Nanobody design against a HIT domain-containing protein

The target is a HIT domain-containing protein from Pseudomonadota.

Target sequence: MAYDDQNIFARILRGELPAIKVYEDDQVLAFMDIMPQAEGHTLVIPKNPAVTLLDLAPEAAAYTIQIVQKVAQAMETALGVKGIVLMQLSGTVAGQTVPHVHFHLIPTNVHELGKHAATMGDQEKIKAQAELIKAALAAA

Starting nanobody, numbered sequentially along the chain: EVQLVESGGGVVQPGGSLRLSCVASRISISILIMAWYRQTPGNQRDWLATIYTDGKAYYADSVKGRFTVSRDNAKNTVYLQMNSLRPEDTALYYCRDEMGNYWGQGTLVTVSS

The two are predicted to dock like this:
Amino acid sequence: MAYDDQNIFARILRGELPAIKVYEDDQVLAFMDIMPQAEGHTLVIPKNPAVTLLDLAPEAAAYTIQIVQKVAQAMETALGVKGIVLMQLSGTVAGQTVPHVHFHLIPTNVHELGKHAATMGDQEKIKAQAELIKAALAAA
Amino acid sequence: EVQLVESGGGVVQPGGSLRLSCVASRISISILIMAWYRQTPGNQRDWLATIYTDGKAYYADSVKGRFTVSRDNAKNTVYLQMNSLRPEDTALYYCRDEMGNYWGQGTLVTVSS
């Protein structure tokens, strides 16, 4: 699938739209989902222009999953959560709607996913959660 | 499946104003991040503005101060108010559901003396 850089995550990467960031380096950005499925819902995206895990270069995938692991560990420490769903949807048939590869870290039970309508979360609470996650990442 | 229909395009003189509308059906825009784009023949679509569900809006540098995006959730409609129009604003204008990746069919704006 050809990459279209007119998606919302590409705009966030270019600084055209804001994000509540928790981690960033030259290859990966992690930021809070503003319409969370659960408290602390975090997204991790490689900066590579790939649509799904299936078209992400192996080296980028390998690095990205290491950052996913670090962010998930920080979420557990910072938020006291005990279970985290890691999810990546490849293709519209699987439910992907933003065509930039992204990994969801959702501290919830898998059977609770999709039970709530997508709505804006409490932005002050989301910002506070982001600060706790950033502090945990820095202390690691 | 989301359906988006743009309207309000037309011919206007330089310096003039137009207001575009984008009506959504089969989904409430209250849960959508909506955007406006434009396209000239032979070129890729250019991003103009994005409005989040809480009403916060962000703009491309080329239209800041001249264009304003707004939403009216009760009417399931997103608007683009275009002021101080210039000949280079002549284009086909599209609205888009950013997270669901759905586009309207476009409305034509022509700015000419």
């Amino acid at each position: 699938m050809a990459y279209d850089d007119q998606n919302i995550f590409a705009r966030i990467l270019r600084g055209e739209l804001p994000a509540i960031k928790v981690y960033e380096d030259d290859q990966v950005l992690a930021f809070m989902d503003i319409m969370p499925q659960a408290e602390g819902h975090t997204l991790v995206i490689p900066k590579n222009p790939a649509v799904t895990l299936l078209d992400l270069a192996p080296e980028a995938a390998a690095y990205t999953i290491q950052i996913v692991q670090k962010v998930a560990q920080a979420m557990e420490t910072a938020l006291g959560v005990k279970g985290i769903v890691l999810m990546q949807l490849s293709g519209t048939v699987a439910g992907q709607t933003v065509p930039h590869v992204h990994f969801h870290l959702i501290p919830t039970n898998v059977h609770e996913l999709g039970k709530h309508a997508a709505t804006m979360g409490d932005q002050e609470k989301i910002k506070a959660q982001a600060e706790l996650i950033k502090a945990a990442l820095a202390a690691a | 499946e989301v359906q988006l229909v743009e309207s309000g395009g037309g011919v206007v003189q330089p310096g003039g104003s137009l207001r575009l509308s984008c009506v959504a059906s089969r989904i409430s825009i209250s849960i959508l991040i909506m955007a406006w784009y434009r396209q000239t023949p032979g070129n890729q679509r250019d991003w103009l503005a994005t409005i989040y569900t809480d009403g916060k809006a962000y703009y491309a540098d080329s239209v800041k101060g001249r264009f304003t995006v707004s939403r009216d959730n009760a009417k399931n409609t997103v608007y683009l108010q275009m002021n101080s129009l210039r000949p280079e604003d002549t284009a086909l204008y599209y609205c888009r559901d950013e997270m669901g990746n759905y586009w309207g069919q476009g409305t034509l704006v022509t700015v000419s003396s």

All structures and binding outcomes here are computer predictions, with nothing measured in the lab.

The first round changes the nanobody from M to V at position 99, in CDR3, and the design ranks worse. M99 rests against target I8 and V98, while its backbone hydrogen-bonds to target T97. With valine, no reliable binding arrangement emerges, perhaps because the short, branched side chain cannot fill the same space. The starting design remains the parent, the best so far and the base for the next substitution.

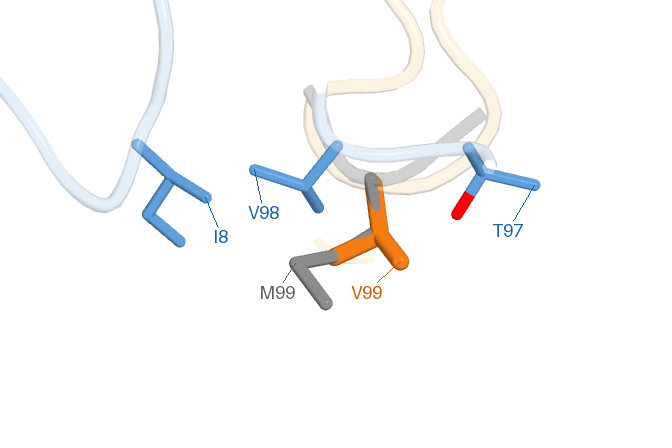
M to V at position 99, with the old side chain in gray, the new one in orange, and target I8, T97 and V98 in blue. Each close-up shows one of several predicted models, with close polar atoms joined by dashes; the discussion ignores those that don't recur across predictions.

Round two combines D to E at position 54, in CDR2, with R to K at position 96, in CDR3, and ranks better. D54 lies against target M120, which E54 only grazes. K96 keeps arginine's hydrogen bond to the backbone of target Q6 without bringing a positive charge close to target R11, and binder N101 gains a contact with target P99. Reduced repulsion is a plausible reason, though neither substitution is tested alone. Both carry forward.

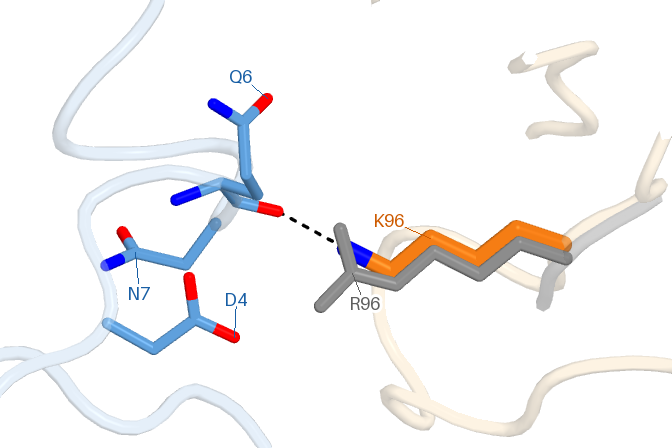
R to K at position 96, near target D4, Q6 and N7.

With I to M at position 33, in CDR1, predicted binding is far weaker. The parent's I33 touches target I8 and M35, whereas the variant cannot be placed with confidence. Both side chains are hydrophobic, so isoleucine's compact, branched shape may be what matters.

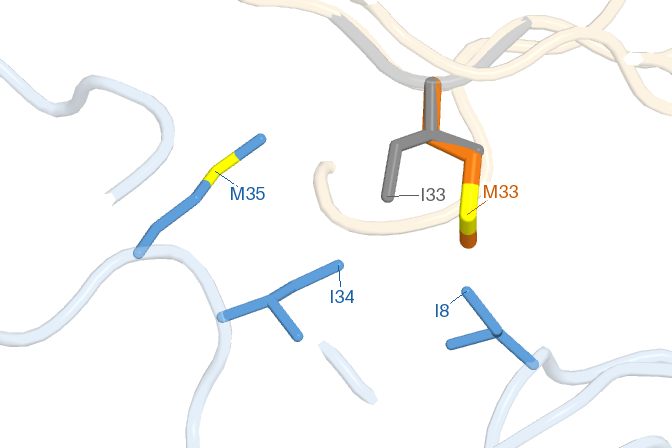
I to M at position 33, overlaid on the parent's pose beside target I8, I34 and M35.

Next comes T to F at position 53, in CDR2, which ranks far worse. T53 sits against target M120, and with phenylalanine the binding mode becomes uncertain. The ring may be too bulky for this spot.

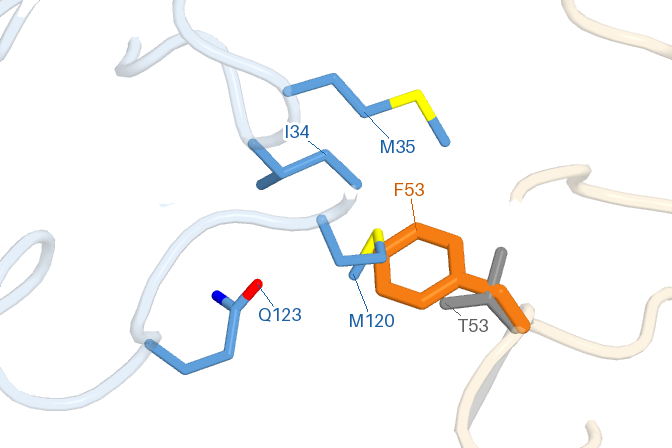
T to F at position 53, overlaid on the parent's pose with target I34, M35, M120 and Q123.

Round five pairs K to R at position 96 with N to Q at position 101, and the variant is predicted to bind far more weakly. In the parent, these CDR3 residues hydrogen-bond to the backbone of target Q6 and touch target P99, respectively. The variant has no dependable fit. Arginine could restore the repulsion, or the longer glutamine could sit poorly, but the two effects cannot be separated.

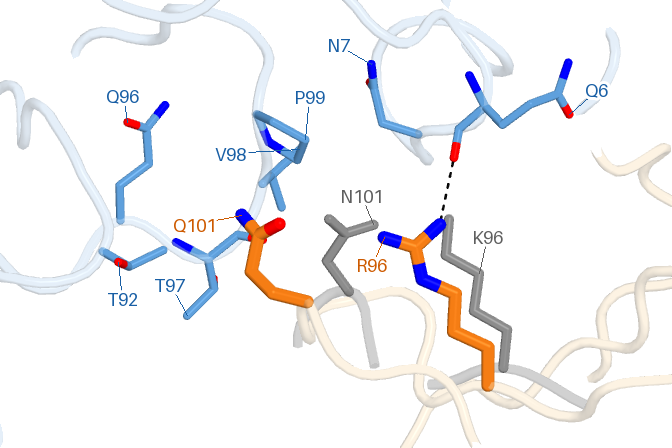
K to R at position 96 and N to Q at position 101, with target Q6, N7, T97, V98 and P99.

Changing E to D at position 98, also in CDR3, gives a design that ranks far worse. E98 leans on target I8, and aspartate leaves the complex poorly defined. Since the charge is unchanged, glutamate's extra methylene probably matters for reaching this nonpolar residue.

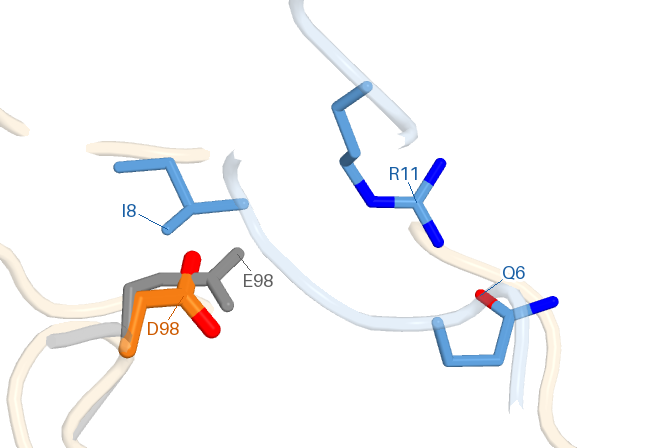
E to D at position 98, overlaid on the parent's pose near target Q6, I8 and R11.

Round seven makes two substitutions, Y to F at position 52 and M to L at position 99, and ranks worse. In CDR2, F52 keeps tyrosine's contact with target I34 and adds target L17. L99 retains target I8 and the backbone hydrogen bond to T97, but trades V98 for M35. Meanwhile, binder framework residue Y37 loses its hydrogen bond to the backbone of target Q6. These losses may outweigh the new hydrophobic contacts, and the round two design remains the parent.

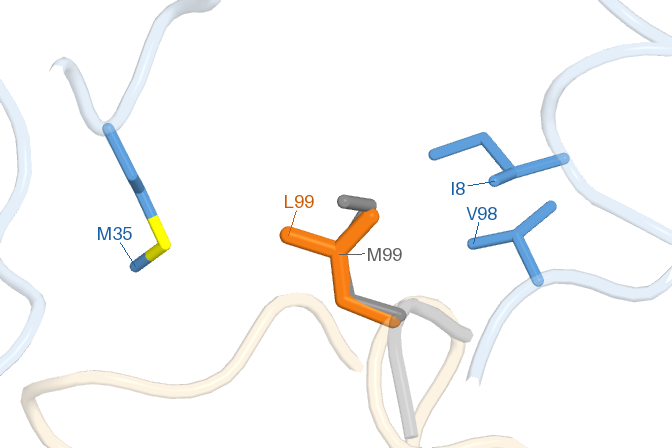
M to L at position 99, among target I8, M35 and V98.

Predicted binding drops sharply with Y to K at position 58, in CDR2. Y58 lies across target L17 and P18, but the lysine variant finds no convincing placement. A flexible, charged chain is probably a poor substitute for a flat ring on this nonpolar patch.

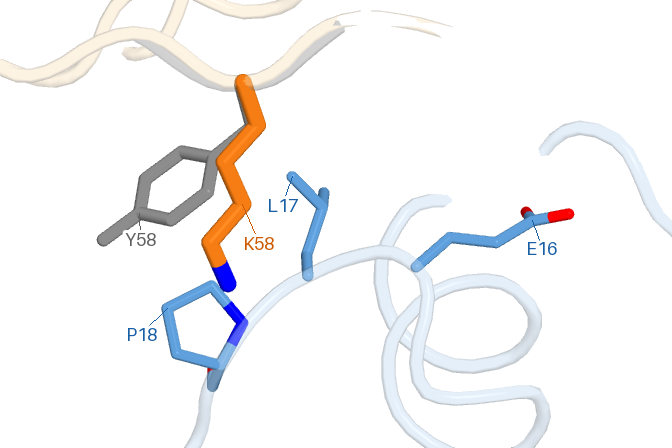
Y to K at position 58, overlaid on the parent's pose beside target E16, L17 and P18.

Round nine tries Y to L at position 52 and ranks far worse. Tyrosine contacts target I34, while leucine leaves the nanobody's position in doubt. Hydrophobicity alone appears insufficient here.

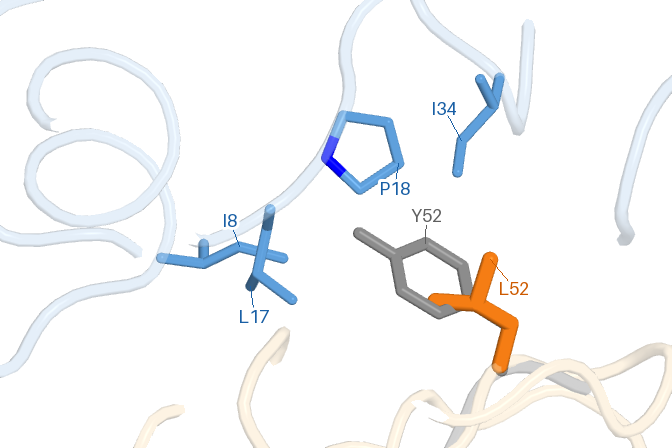
Y to L at position 52, overlaid on the parent's pose with target I8, L17, P18 and I34.

Together, Y to F at position 58 and M to W at position 99 are predicted to weaken binding greatly. The parent uses Y58 against target L17 and P18, and M99 against target I8 and V98, but the variant's contacts cannot be trusted. Tryptophan's bulk, the missing hydroxyl or both could be responsible.

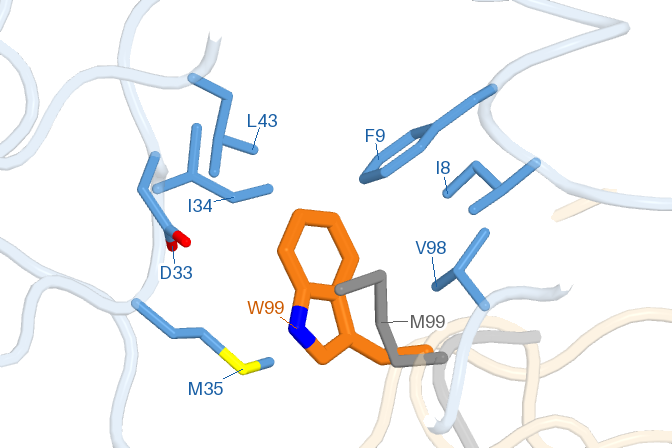
M to W at position 99, surrounded by target I8, F9, D33, I34, M35, L43 and V98.

Round eleven introduces T to P at position 53, and the design is predicted to bind more tightly. Proline keeps threonine's contact with target M120 and adds target M35. Its small nonpolar ring seems to suit the two methionines where phenylalanine's larger one does not, and it may also stiffen CDR2. This design becomes the parent.

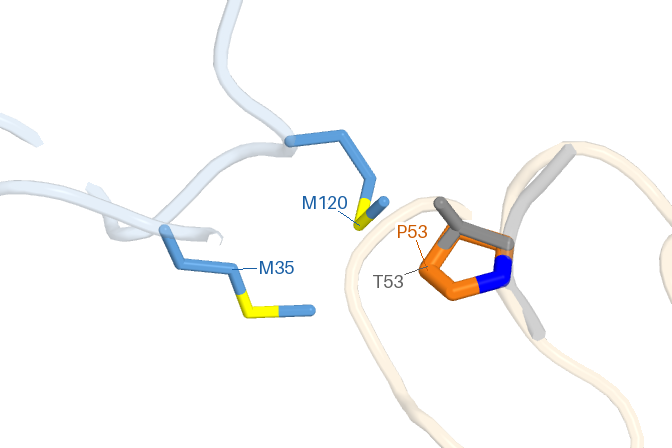
T to P at position 53, beside target M35 and M120.

On that parent, Y to R at position 58 ranks far worse. Tyrosine's contacts with target L17 and P18 give way to an uncertain binding mode. As with lysine, a long, positively charged side chain seems mismatched to this surface.

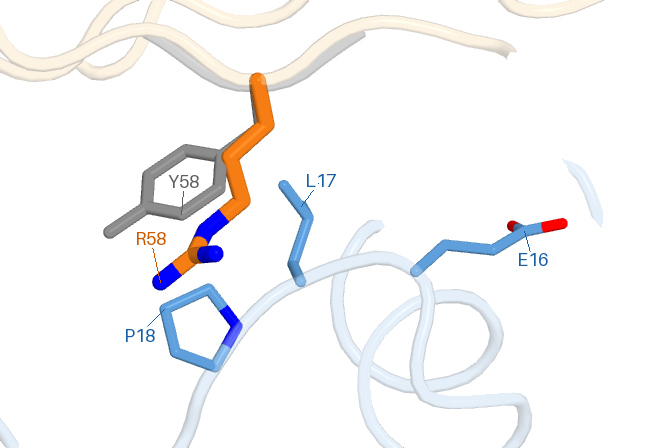
Y to R at position 58, overlaid on the parent's pose near target E16, L17 and P18.

Round thirteen, I to L at position 29 in CDR1, ranks better. Neither residue touches the target consistently, so the contacts do not explain the gain, although an effect on loop shape is possible. L29 joins the parent.

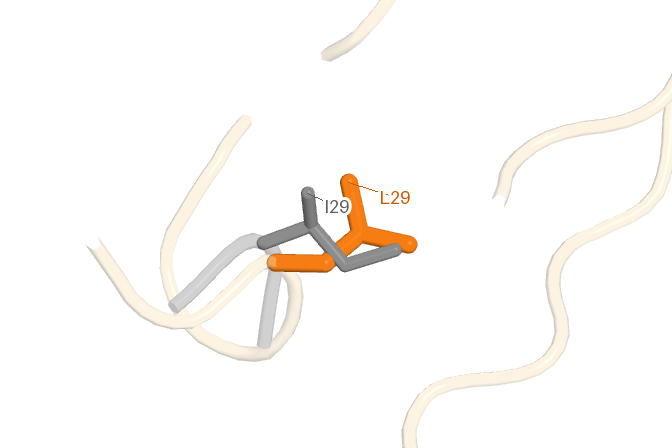
I to L at position 29, with no target residue close enough to be drawn.

The variant with E to N at position 98 is predicted to bind far more weakly. E98 contacts target I8, whereas asparagine yields no clear arrangement. Aspartate and asparagine differ in charge but are both shorter than glutamate, which again suggests that reach matters.

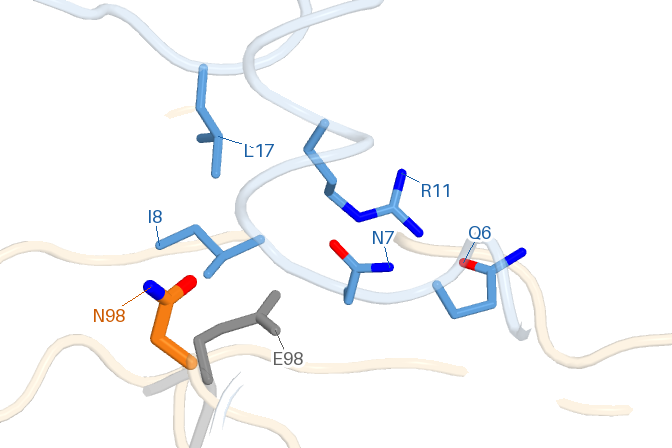
E to N at position 98, overlaid on the parent's pose with target Q6, N7, I8, R11 and L17.

Round fifteen tests Y to F at position 52 by itself, and it ranks far worse. Both rings touch target I34, so the contacts do not reveal why losing the hydroxyl costs so much. The drop is larger than in round seven, but that round has a different parent and a second substitution.

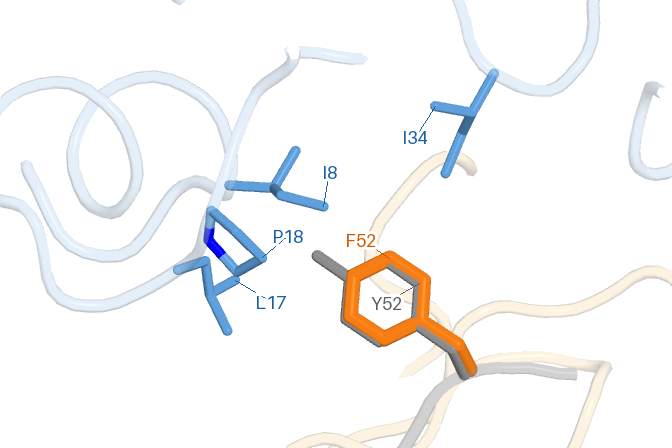
Y to F at position 52, near target I8, L17, P18 and I34.

Substituting I to W at position 33 makes predicted binding much weaker. Isoleucine fits against target I8 and M35, while the tryptophan variant has no well-supported placement. Its large ring likely crowds a site better suited to a compact side chain.

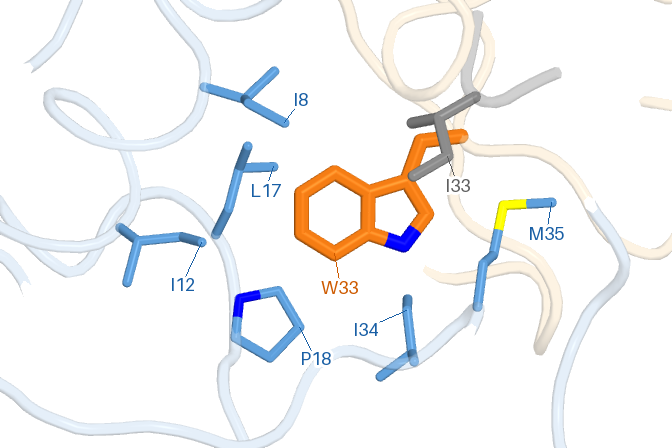
I to W at position 33, among target I8, I12, L17, P18, I34 and M35.

Round seventeen changes Y to D at position 52 and ranks far worse. Y52 rests on target I34, and with aspartate the model cannot settle on a complex. Replacing the ring with a short, charged group probably removes useful packing and puts charge beside a nonpolar surface.

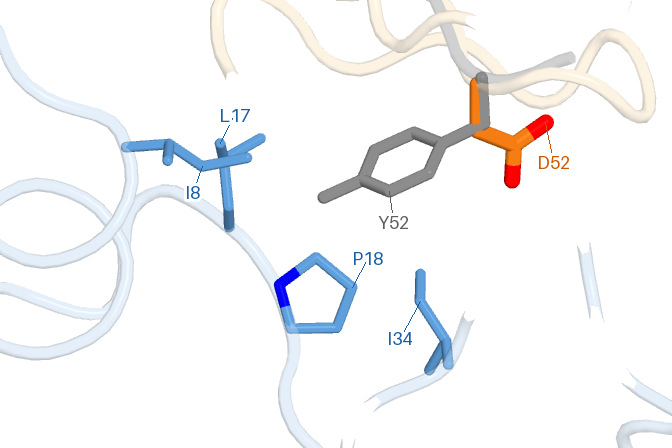
Y to D at position 52, overlaid on the parent's pose beside target I8, L17, P18 and I34.

The best design overall comes from round thirteen. It carries I to L at position 29, T to P at position 53, D to E at position 54 and R to K at position 96. It ranks far better than the start, and its interface is predicted with moderate confidence.

Final sequence: EVQLVESGGGVVQPGGSLRLSCVASRISLSILIMAWYRQTPGNQRDWLATIYPEGKAYYADSVKGRFTVSRDNAKNTVYLQMNSLRPEDTALYYCKDEMGNYWGQGTLVTVSS

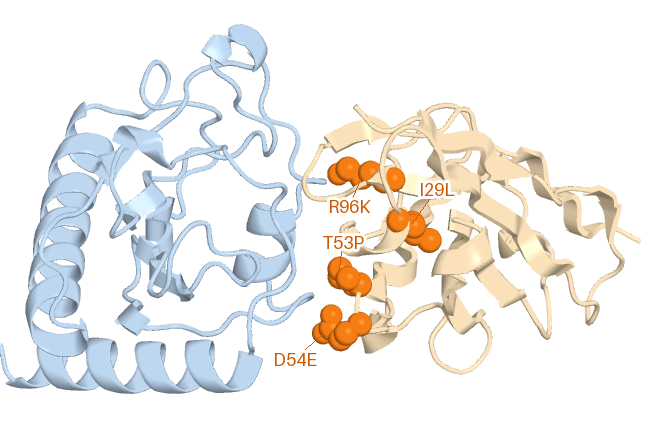
The whole final complex, with the target in pale blue, the nanobody in pale orange, and side chains that differ from the start as orange spheres.

Against this target, the predictions favor side chains that closely match its nonpolar patches. Around target I8, that means a compact, branched I33 and the longer E98 and M99. In CDR2, they favor tyrosine at position 52 against target I34, tyrosine at 58 over target L17 and P18, and a small proline at 53 against target M35 and M120. Binder T50 and N101 add contacts with target L17 and P99, respectively.

On the polar side, binder Y37, R45 and K96 hydrogen-bond to target Q6, and binder Y37 and W47 meet target R11, though those framework residues are never varied. K96 is favored in combination with E54, and L29 helps without a steady contact. The predictions argue against bulky rings at positions 33 and 53, a flexible methionine at 33, shorter side chains at 98 and 99, positive charge at 58, and replacing Y52, even with phenylalanine.